The surface this binder covers is a patch of strands, bordered by loops and helices, on a DUF3800 domain-containing protein from Kocuria. The binder is a helical miniprotein of 69 residues.

Target sequence: MSSTQRSSRPLHLPAGTRTSTLFMDESGSKGSGGNFFVLAAIKTGDPDALSRNMKSIRDEFRFHKEEFKFNAVSKNTFGAYKAIIDMLEASGAQIGASIIDKDVHDPFNGRDQWEGHAWISAALIKGLATRNELLTVLCDGISVPKGISYGNEVQRKVNGSFRNTRLASVVSLDSCTCDGLQLADIVAGAIHHSRRGTSVDNFKAQLSRYVRRTFDLDNFNDQRSSRVNIRTILAPQV

Starting binder: SAAYQLLRRLLRQLLFLLRQLGLPTSDKPPEEMTEEEMEEDIARISEENGGAFDSIINAFRSVMEAINQ

Predicted starting complex, target first:
């Protein structure tokens, strides 16, 4: 019962708090057994600079109106894809991912799809939050029942885990208008492709390797550094 | 002051977000804008879109009011 008020403690946001933007997107679909679901995020303290750099690359490669998507990479576009990955690494942005092996743990089983997604999103955001940092999250639209705000549910799950506000807002955007979401799509796709383990050396495989090598990673297995935080979510103990 | 700089960062983040959601009302980069200019753009965006973004604006206003300095 939430009607009992504990409003005597004011909310506090220390003046030295840093601000960051997360762009989140997922990769993975239900298919033959062994499929992974990947939720990836790109965290940056300067989303305006990221947008300016993306525009510059779009101008250079005459990639003005097209959406960058991992699954759309081709011979003719590969140079532009490499350039935006080079830019992303050079920007100092951080990469995070939560990986679900549906054969081991399916967080959507026994839940509405949006609830499982919100739980995974909250877990990823919490894994990327640092002290004295306020986050704003941009993500693609998620279908929810009438009267439910996906963003509010994620925000509540994240802020409920901390004694202060860590998440200012979660906003759904169309990825075609948001360069950061397109970068997140590529990162999610690269990780998903690698974990799936196909032997076909197509342009998707080459892009996945390029993302990995550009961030100086031996693989996309679980790891944590100042630039990369990848975590496989396992079945909870009962 | 550190509080003022945090306020400016939050306004820049809000303006960035609103520009991603709607048409910008200014071509000036947010890092070159004064607090007053950013507030004017936020207000214009809200009015021109019939308050469609007010829930987001109010969420940031609540965060700004929580600044400890």
């Amino acid at each position: 019962m939430s009607s009992t008020q504990r409003s005597s403690r004011p909310l506090h946001l220390p003046a030295g708090t840093r601000t960051s933007t997360l762009f989140m997107d997922e990769s993975g679909s239900k298919g033959s057994g062994g499929n992974f679901f990947v939720l990836a995020a790109i965290k940056t303290g300067d989303p305006d600079a990221l947008s300016r750099n993306m525009k510059s690359i779009r101008d250079e490669f005459r990639f003005h109106k097209e959406e960058f998507k991992f699954n759309a990479v081709s011979k003719n576009t590969f140079g532009a894809y490499k350039a935006i990955i080079d830019m992303l690494e050079a920007s100092g942005a951080q990469i995070g991912a939560s990986i679900i092996d549906k054969d081991v743990h399916d967080p959507f089983n026994g839940r509405d799809q949006w609830e499982g997604h919100a739980w995974i999103s909250a877990a990823l955001i919490k894994g990327l939050a640092t002290r004295n940092e306020l986050l704003t999250v941009l993500c693609d639209g998620i279908s929810v029942p009438k009267g439910i705000s996906y963003g509010n549910e994620v925000q509540r799950k994240v802020n409920g885990s901390f004694r202060n506000t860590r998440l200012a807002s979660v906003v759904s955007l169309d990825s075609c208008t948001c360069d950061g979401l397109q970068l997140a799509d590529i990162v999610a796709g690269a990780i998903h492709h690698s974990r799936r383990g196909t032997s076909v050396d197509n342009f998707k495989a080459q892009l996945s390797r390029y993302v990995r090598r550009t961030f100086d990673l031996d693989n996309f297995n679980d790891q944590r550094s100042s630039r990369v935080n990848i975590r496989t979510i396992l079945a909870p103990q009962v | 002051s550190a509080a003022y700089q945090l306020l400016r960062r939050l306004l820049r983040q809000l303006l960035f977000l609103l520009r991603q959601l709607g048409l910008p009302t200014s071509d000036k980069p947010p890092e070159e804008m004064t607090e007053e200019e950013m507030e004017e753009d936020i207000a214009r965006i809200s009015e021109e879109n019939g308050g469609a973004f007010d829930s987001i604006i109010n969420a940031f206003r609540s965060v700004m009011e929580a600044i400890n300095q």

Every structure here is predicted, and every outcome is computed from those structures rather than measured. Each variant is compared with the parent, the best design so far. Changes always refer to binder residues.

Would p.Leu17Val hurt how this binder sticks to the target? Prediction: no, it should help a great deal. In the first helix, valine rests on the target's Leu138 and Val171, just as leucine does. The smaller side chain may let the helix settle better, since the binder's Gln13 now packs against target Thr136, Gln20 reaches target Cys178, and Arg19 forms a salt bridge with target Asp48. This variant becomes the parent.

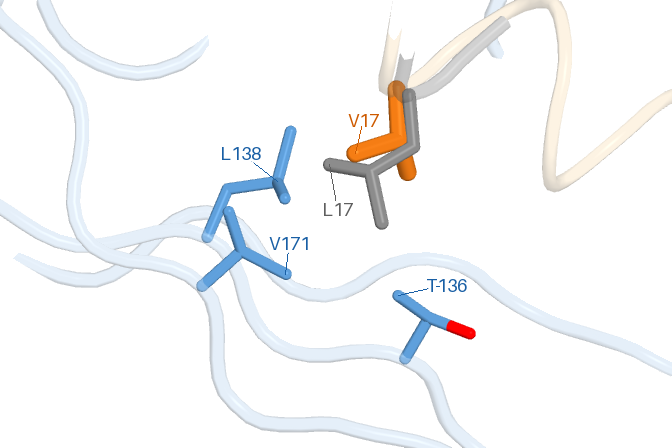
The p.Leu17Val change beside target Thr136, Leu138 and Val171, with the old side chain gray, the new one orange and target residues blue. In every panel, a dashed line is a polar contact in that particular model; the text goes by what most predictions agree on, which may be fewer bonds.

What does p.Ala3Arg do to the strength of the complex? Prediction: it weakens it. Alanine, early in the first helix, grazes target Ala15, while arginine finds no lasting partner. The binder's Val17 also leaves target Leu138 and the Arg19 salt bridge disappears, suggesting a shifted helix. We keep Ala3.

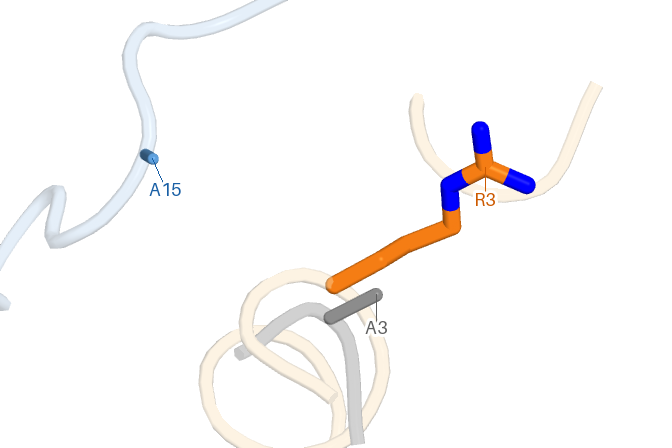
The p.Ala3Arg change near target Ala15.

If we swap in p.Gln13Arg/p.Val17Ile/p.Leu21Ser, does the binder hold on any differently? Prediction: yes, it holds far less well, and no reliable pose emerges. In the parent, Gln13 hydrogen-bonds to the target's Thr21, Thr136 and Ser20 backbone, while Val17 and Leu21 cover nonpolar strand residues. Arginine may be too long and serine too polar, but the changes cannot be judged separately. The parent stays.

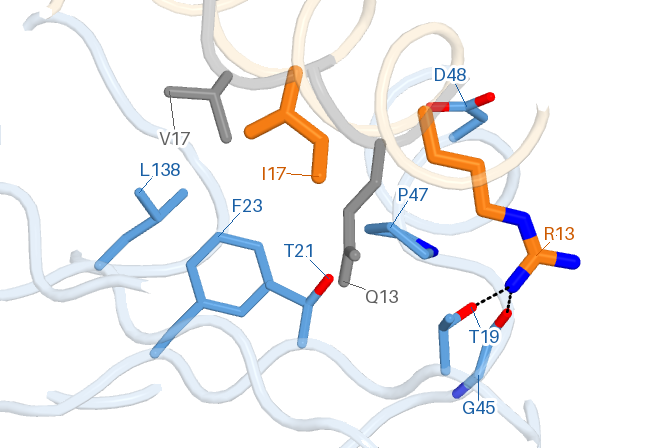
The p.Gln13Arg and p.Val17Ile changes, with target residues including Thr19, Thr21 and Leu138.

Would p.Leu10Gln/p.Phe16Trp/p.Val17Phe hurt binding? Prediction: yes, badly, leaving no trustworthy pose. In the parent, Leu10 brushes the target's Leu13, Thr19 and Leu134, and Phe16 lies against its Phe23, Pro47 and Asp48. Larger rings at neighbouring positions 16 and 17 may crowd the interface, though the polar glutamine could also contribute. None is kept.

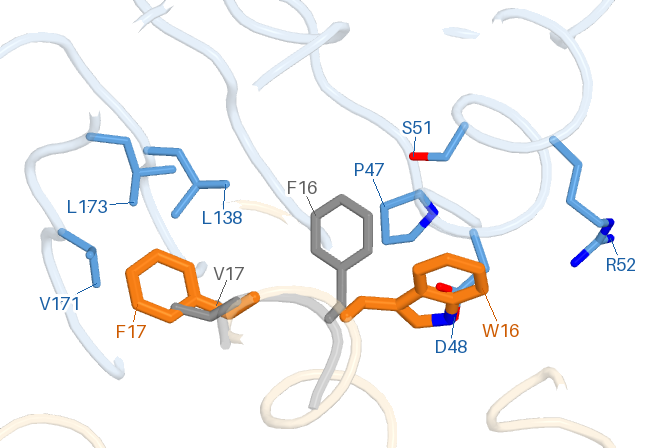
The p.Val17Phe and p.Phe16Trp changes overlaid on the parent's pose, near target Pro47, Asp48, Leu138 and Val171.

What does p.Val17Asn do to the strength of the complex? Prediction: it weakens it greatly, and the binder cannot be placed reliably. Asparagine is close to valine in size, but its amide needs hydrogen-bond partners that the side chains of target Leu138 and Val171 cannot supply. Polarity is the likely problem, and Val17 stays.

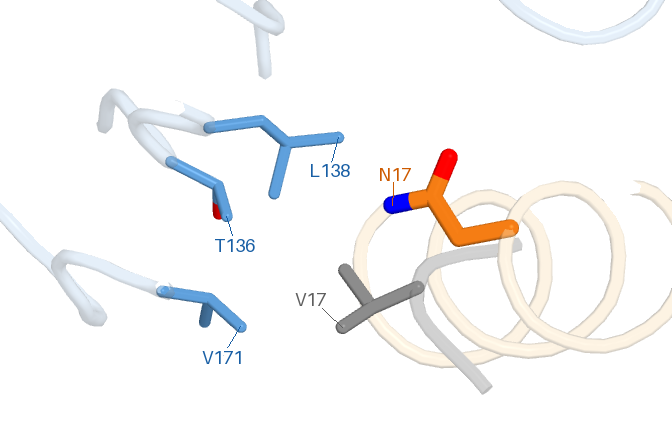
The p.Val17Asn change overlaid on the parent's pose, beside target Thr136, Leu138 and Val171.

With p.Ala3Met/p.Phe16Leu/p.Glu31Gln, does the binder's hold change? Prediction: yes, it is much poorer, with no dependable pose. Methionine adds bulk near target Ala15, leucine removes the ring lying on target Phe23 and Pro47, and glutamine removes the charge with which the binder's loop pairs with target Arg52. Any of these could matter, and all are dropped.

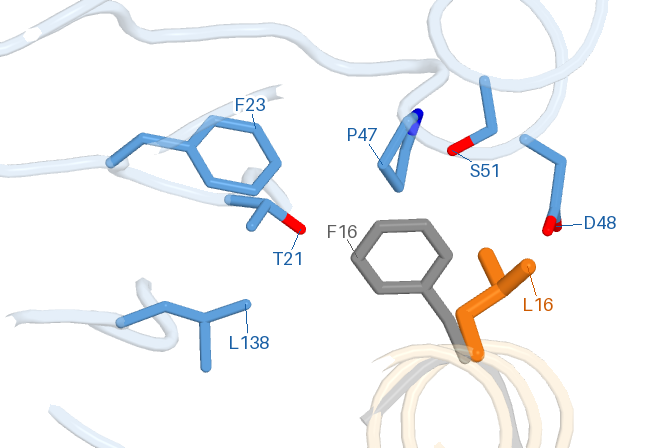
The p.Phe16Leu change overlaid on the parent's pose, among target residues including Phe23, Pro47 and Asp48.

Would p.Ala59Lys hurt how the binder sticks? Prediction: no, it should actually help. Alanine, in the third helix, only skims the target's Ala168 and Ser169. Lysine reaches farther and hydrogen-bonds to its Asn152 and Gln155, whose amide oxygens suit an amino group. Those bonds probably explain the gain, and Lys59 joins the parent.

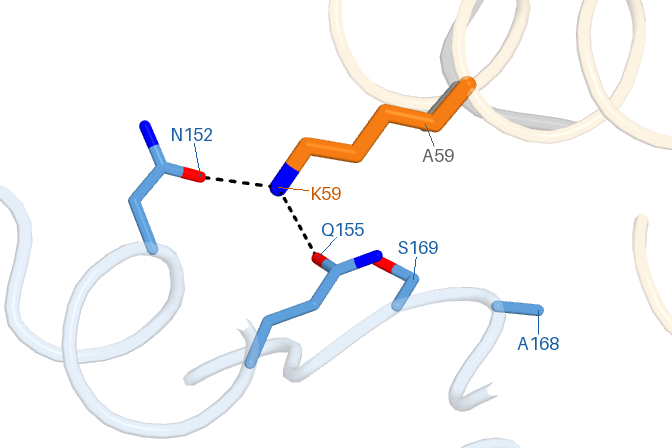
The p.Ala59Lys change with target Asn152, Gln155, Ala168 and Ser169.

What does p.Ser55Asp do to the strength of the complex? Prediction: nothing notable. Neither side chain at this third-helix position keeps contact with the target, so the new charge seems to have little to act on. Ser55 stays.

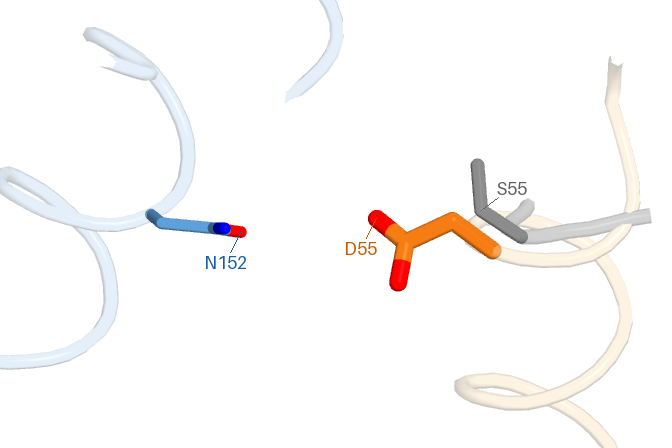
The p.Ser55Asp change and target Asn152.

If we swap in p.Ile67Val, does the binder hold on differently? Prediction: not really. In the binder's tail, valine sits more closely against target Leu13 than isoleucine does. Meanwhile, the binder's Gln13 loses its hydrogen bonds to target Ser20 and Thr136, so the effects may cancel. We keep Ile67.

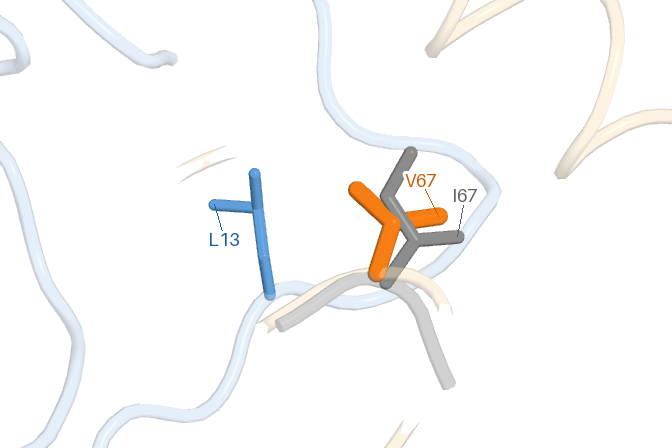
The p.Ile67Val change beside target Leu13.

Would p.Ala3Lys/p.Val17Ala/p.Ser55Asp hurt binding? Prediction: yes, it does. Lys3 and Asp55 make no lasting target contact, and Ala17 only brushes the target's Leu138, Val171 and Leu173. Alanine may be too small here, but lysine also resembles the unfavourable arginine at position 3, so the cause is uncertain. The parent stands.

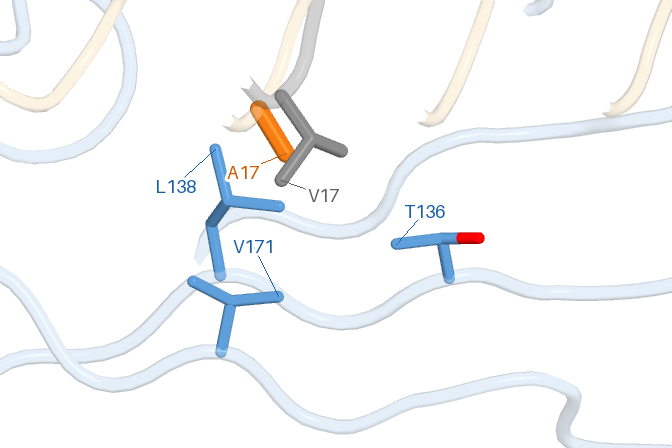
The p.Val17Ala change with target Thr136, Leu138 and Val171.

What does p.Phe16Asn do to the strength of the complex? Prediction: it weakens it severely, and no credible pose remains. A small polar amide replaces the broad ring covering target Phe23 and Pro47. Because this change comes alone, it points to that packing as a main support of the interface. Phe16 stays.

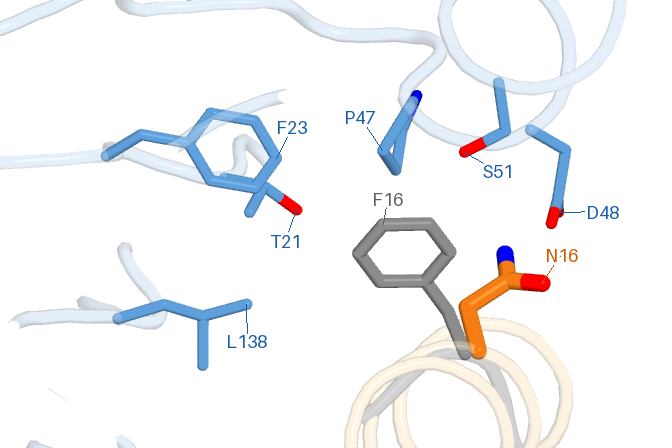
The p.Phe16Asn change overlaid on the parent's pose, among target residues including Phe23, Pro47 and Leu138.

Does the p.Leu21Gln variant hold the target any differently? Prediction: yes, it loses some hold. Leucine, late in the first helix, spans target Val171 and Leu173, whereas glutamine keeps only Leu173. A polar tip probably suits this greasy patch less well, so we keep Leu21.

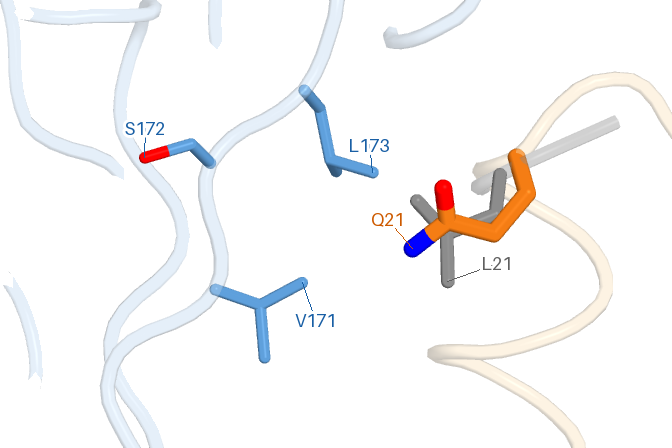
The p.Leu21Gln change beside target Val171, Ser172 and Leu173.

Would p.Leu6His/p.Gln13Asp/p.Val17Ser hurt how the binder sticks? Prediction: yes, greatly, and its placement becomes unreliable. The parent's Leu6 nestles against target Leu13, Ala15 and Thr17. Histidine and serine bring polar groups to largely nonpolar sites, while aspartate is shorter than glutamine and lacks its hydrogen-bond donor. Their separate effects are unknown, and none is carried forward.

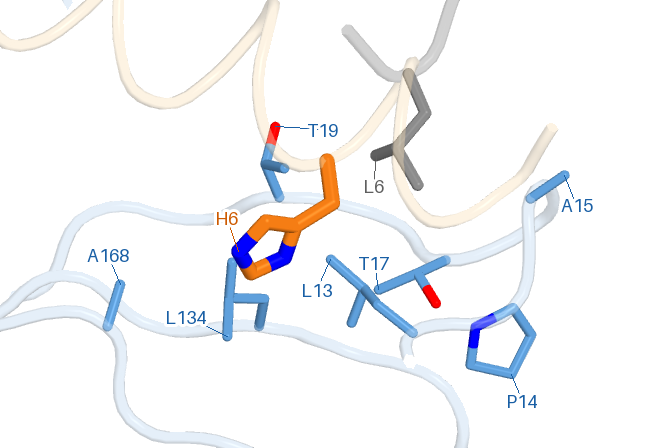
The p.Leu6His change overlaid on the parent's pose, near target residues including Leu13, Ala15 and Thr17.

What does p.Ser62Ala do to the strength of the complex? Prediction: little or nothing. Neither residue at this third-helix position stays in touch with the target, so the hydroxyl appears dispensable. The parent is unchanged.

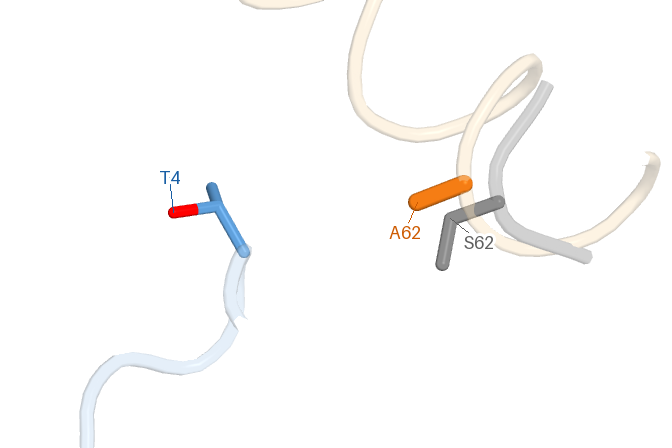
The p.Ser62Ala change and target Thr4.

If we swap in p.Ile56Leu/p.Phe60Tyr/p.Val63Leu, does the hold change? Prediction: yes, the binder holds on better. All three lie in the third helix. Phe60 rests on target Thr136, whereas Tyr60 hydrogen-bonds to the target's Thr136 and Ser169 and packs against Ala168. Leu63 extends valine's contact with target Ala168 to the nonpolar cluster of Leu11, Leu13 and Leu134. Leu56, however, touches target Val171 more lightly than isoleucine does. The added bonds and packing plausibly explain the gain, though no single change can be credited. All three enter the parent.

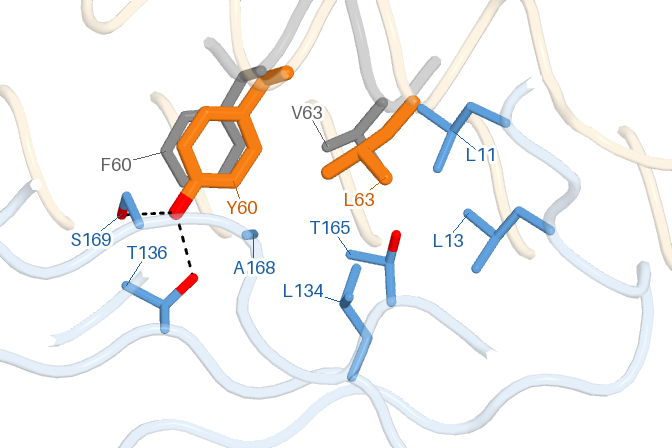
The p.Val63Leu and p.Phe60Tyr changes, with target residues including Leu11, Leu13, Leu134, Thr136 and Ser169.

Would p.Glu31Leu/p.Lys59Gly/p.Asn68Leu hurt binding? Prediction: yes, it should. Leu31 gives up the salt bridge to target Arg52, and Gly59 loses the hydrogen bonds to target Asn152 and Gln155. The backbone bonds from binder positions 66 and 68 to target Leu13 also vanish. These losses may add up, and the parent remains.

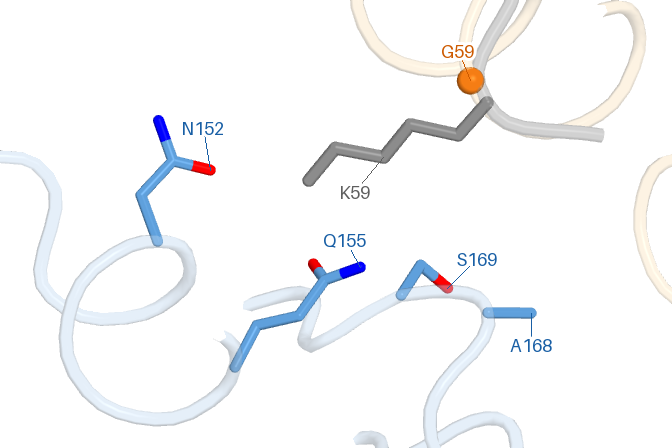
The p.Lys59Gly change with target Asn152, Gln155, Ala168 and Ser169.

What does p.Ser62Tyr do to the strength of the complex? Prediction: nothing appreciable. Tyrosine leans on target Leu11, which serine hardly reaches in this parent. Extra contact at this edge apparently adds little, so Ser62 stays.

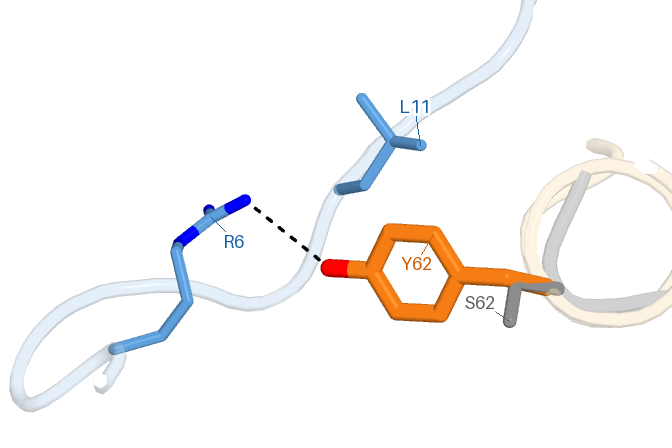
The p.Ser62Tyr change near target Arg6 and Leu11.

The best design overall carries p.Leu17Val/p.Ile56Leu/p.Ala59Lys/p.Phe60Tyr/p.Val63Leu. It is predicted to bind far better than the starting binder, with a confidently modelled interface.

Final binder: SAAYQLLRRLLRQLLFVLRQLGLPTSDKPPEEMTEEEMEEDIARISEENGGAFDSLINKYRSLMEAINQ

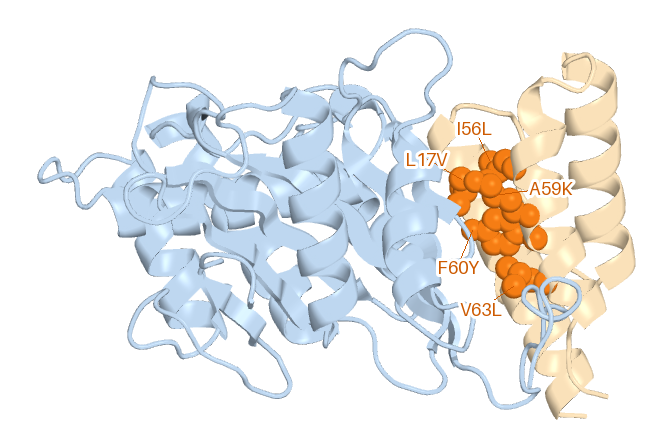
The whole final complex, with the target pale blue, the binder pale orange and the side chains that differ from the start as orange spheres.

For this target, the predictions favor a nonpolar face on the binder's first helix: phenylalanine at 16 against target Phe23 and Pro47, a compact valine at 17 on target Leu138 and Val171, and leucine at 21 over target Val171 and Leu173. The best design also retains Leu6, the hydrogen-bonding Gln13 and the salt-bridging Glu31, though none is tested alone.

On the third helix, they favor lysine at 59, reaching target Asn152 and Gln155. They also favor Leu56, Tyr60 and Leu63 as a set, which offers a hydroxyl to target Thr136 and Ser169 and nonpolar bulk to the leucine cluster. The changes tried alone at binder positions 55, 62 and 67 make little predicted difference. The predictions argue against polar side chains at 16, 17 and 21, and against replacing the small Ala3 with a long, charged residue.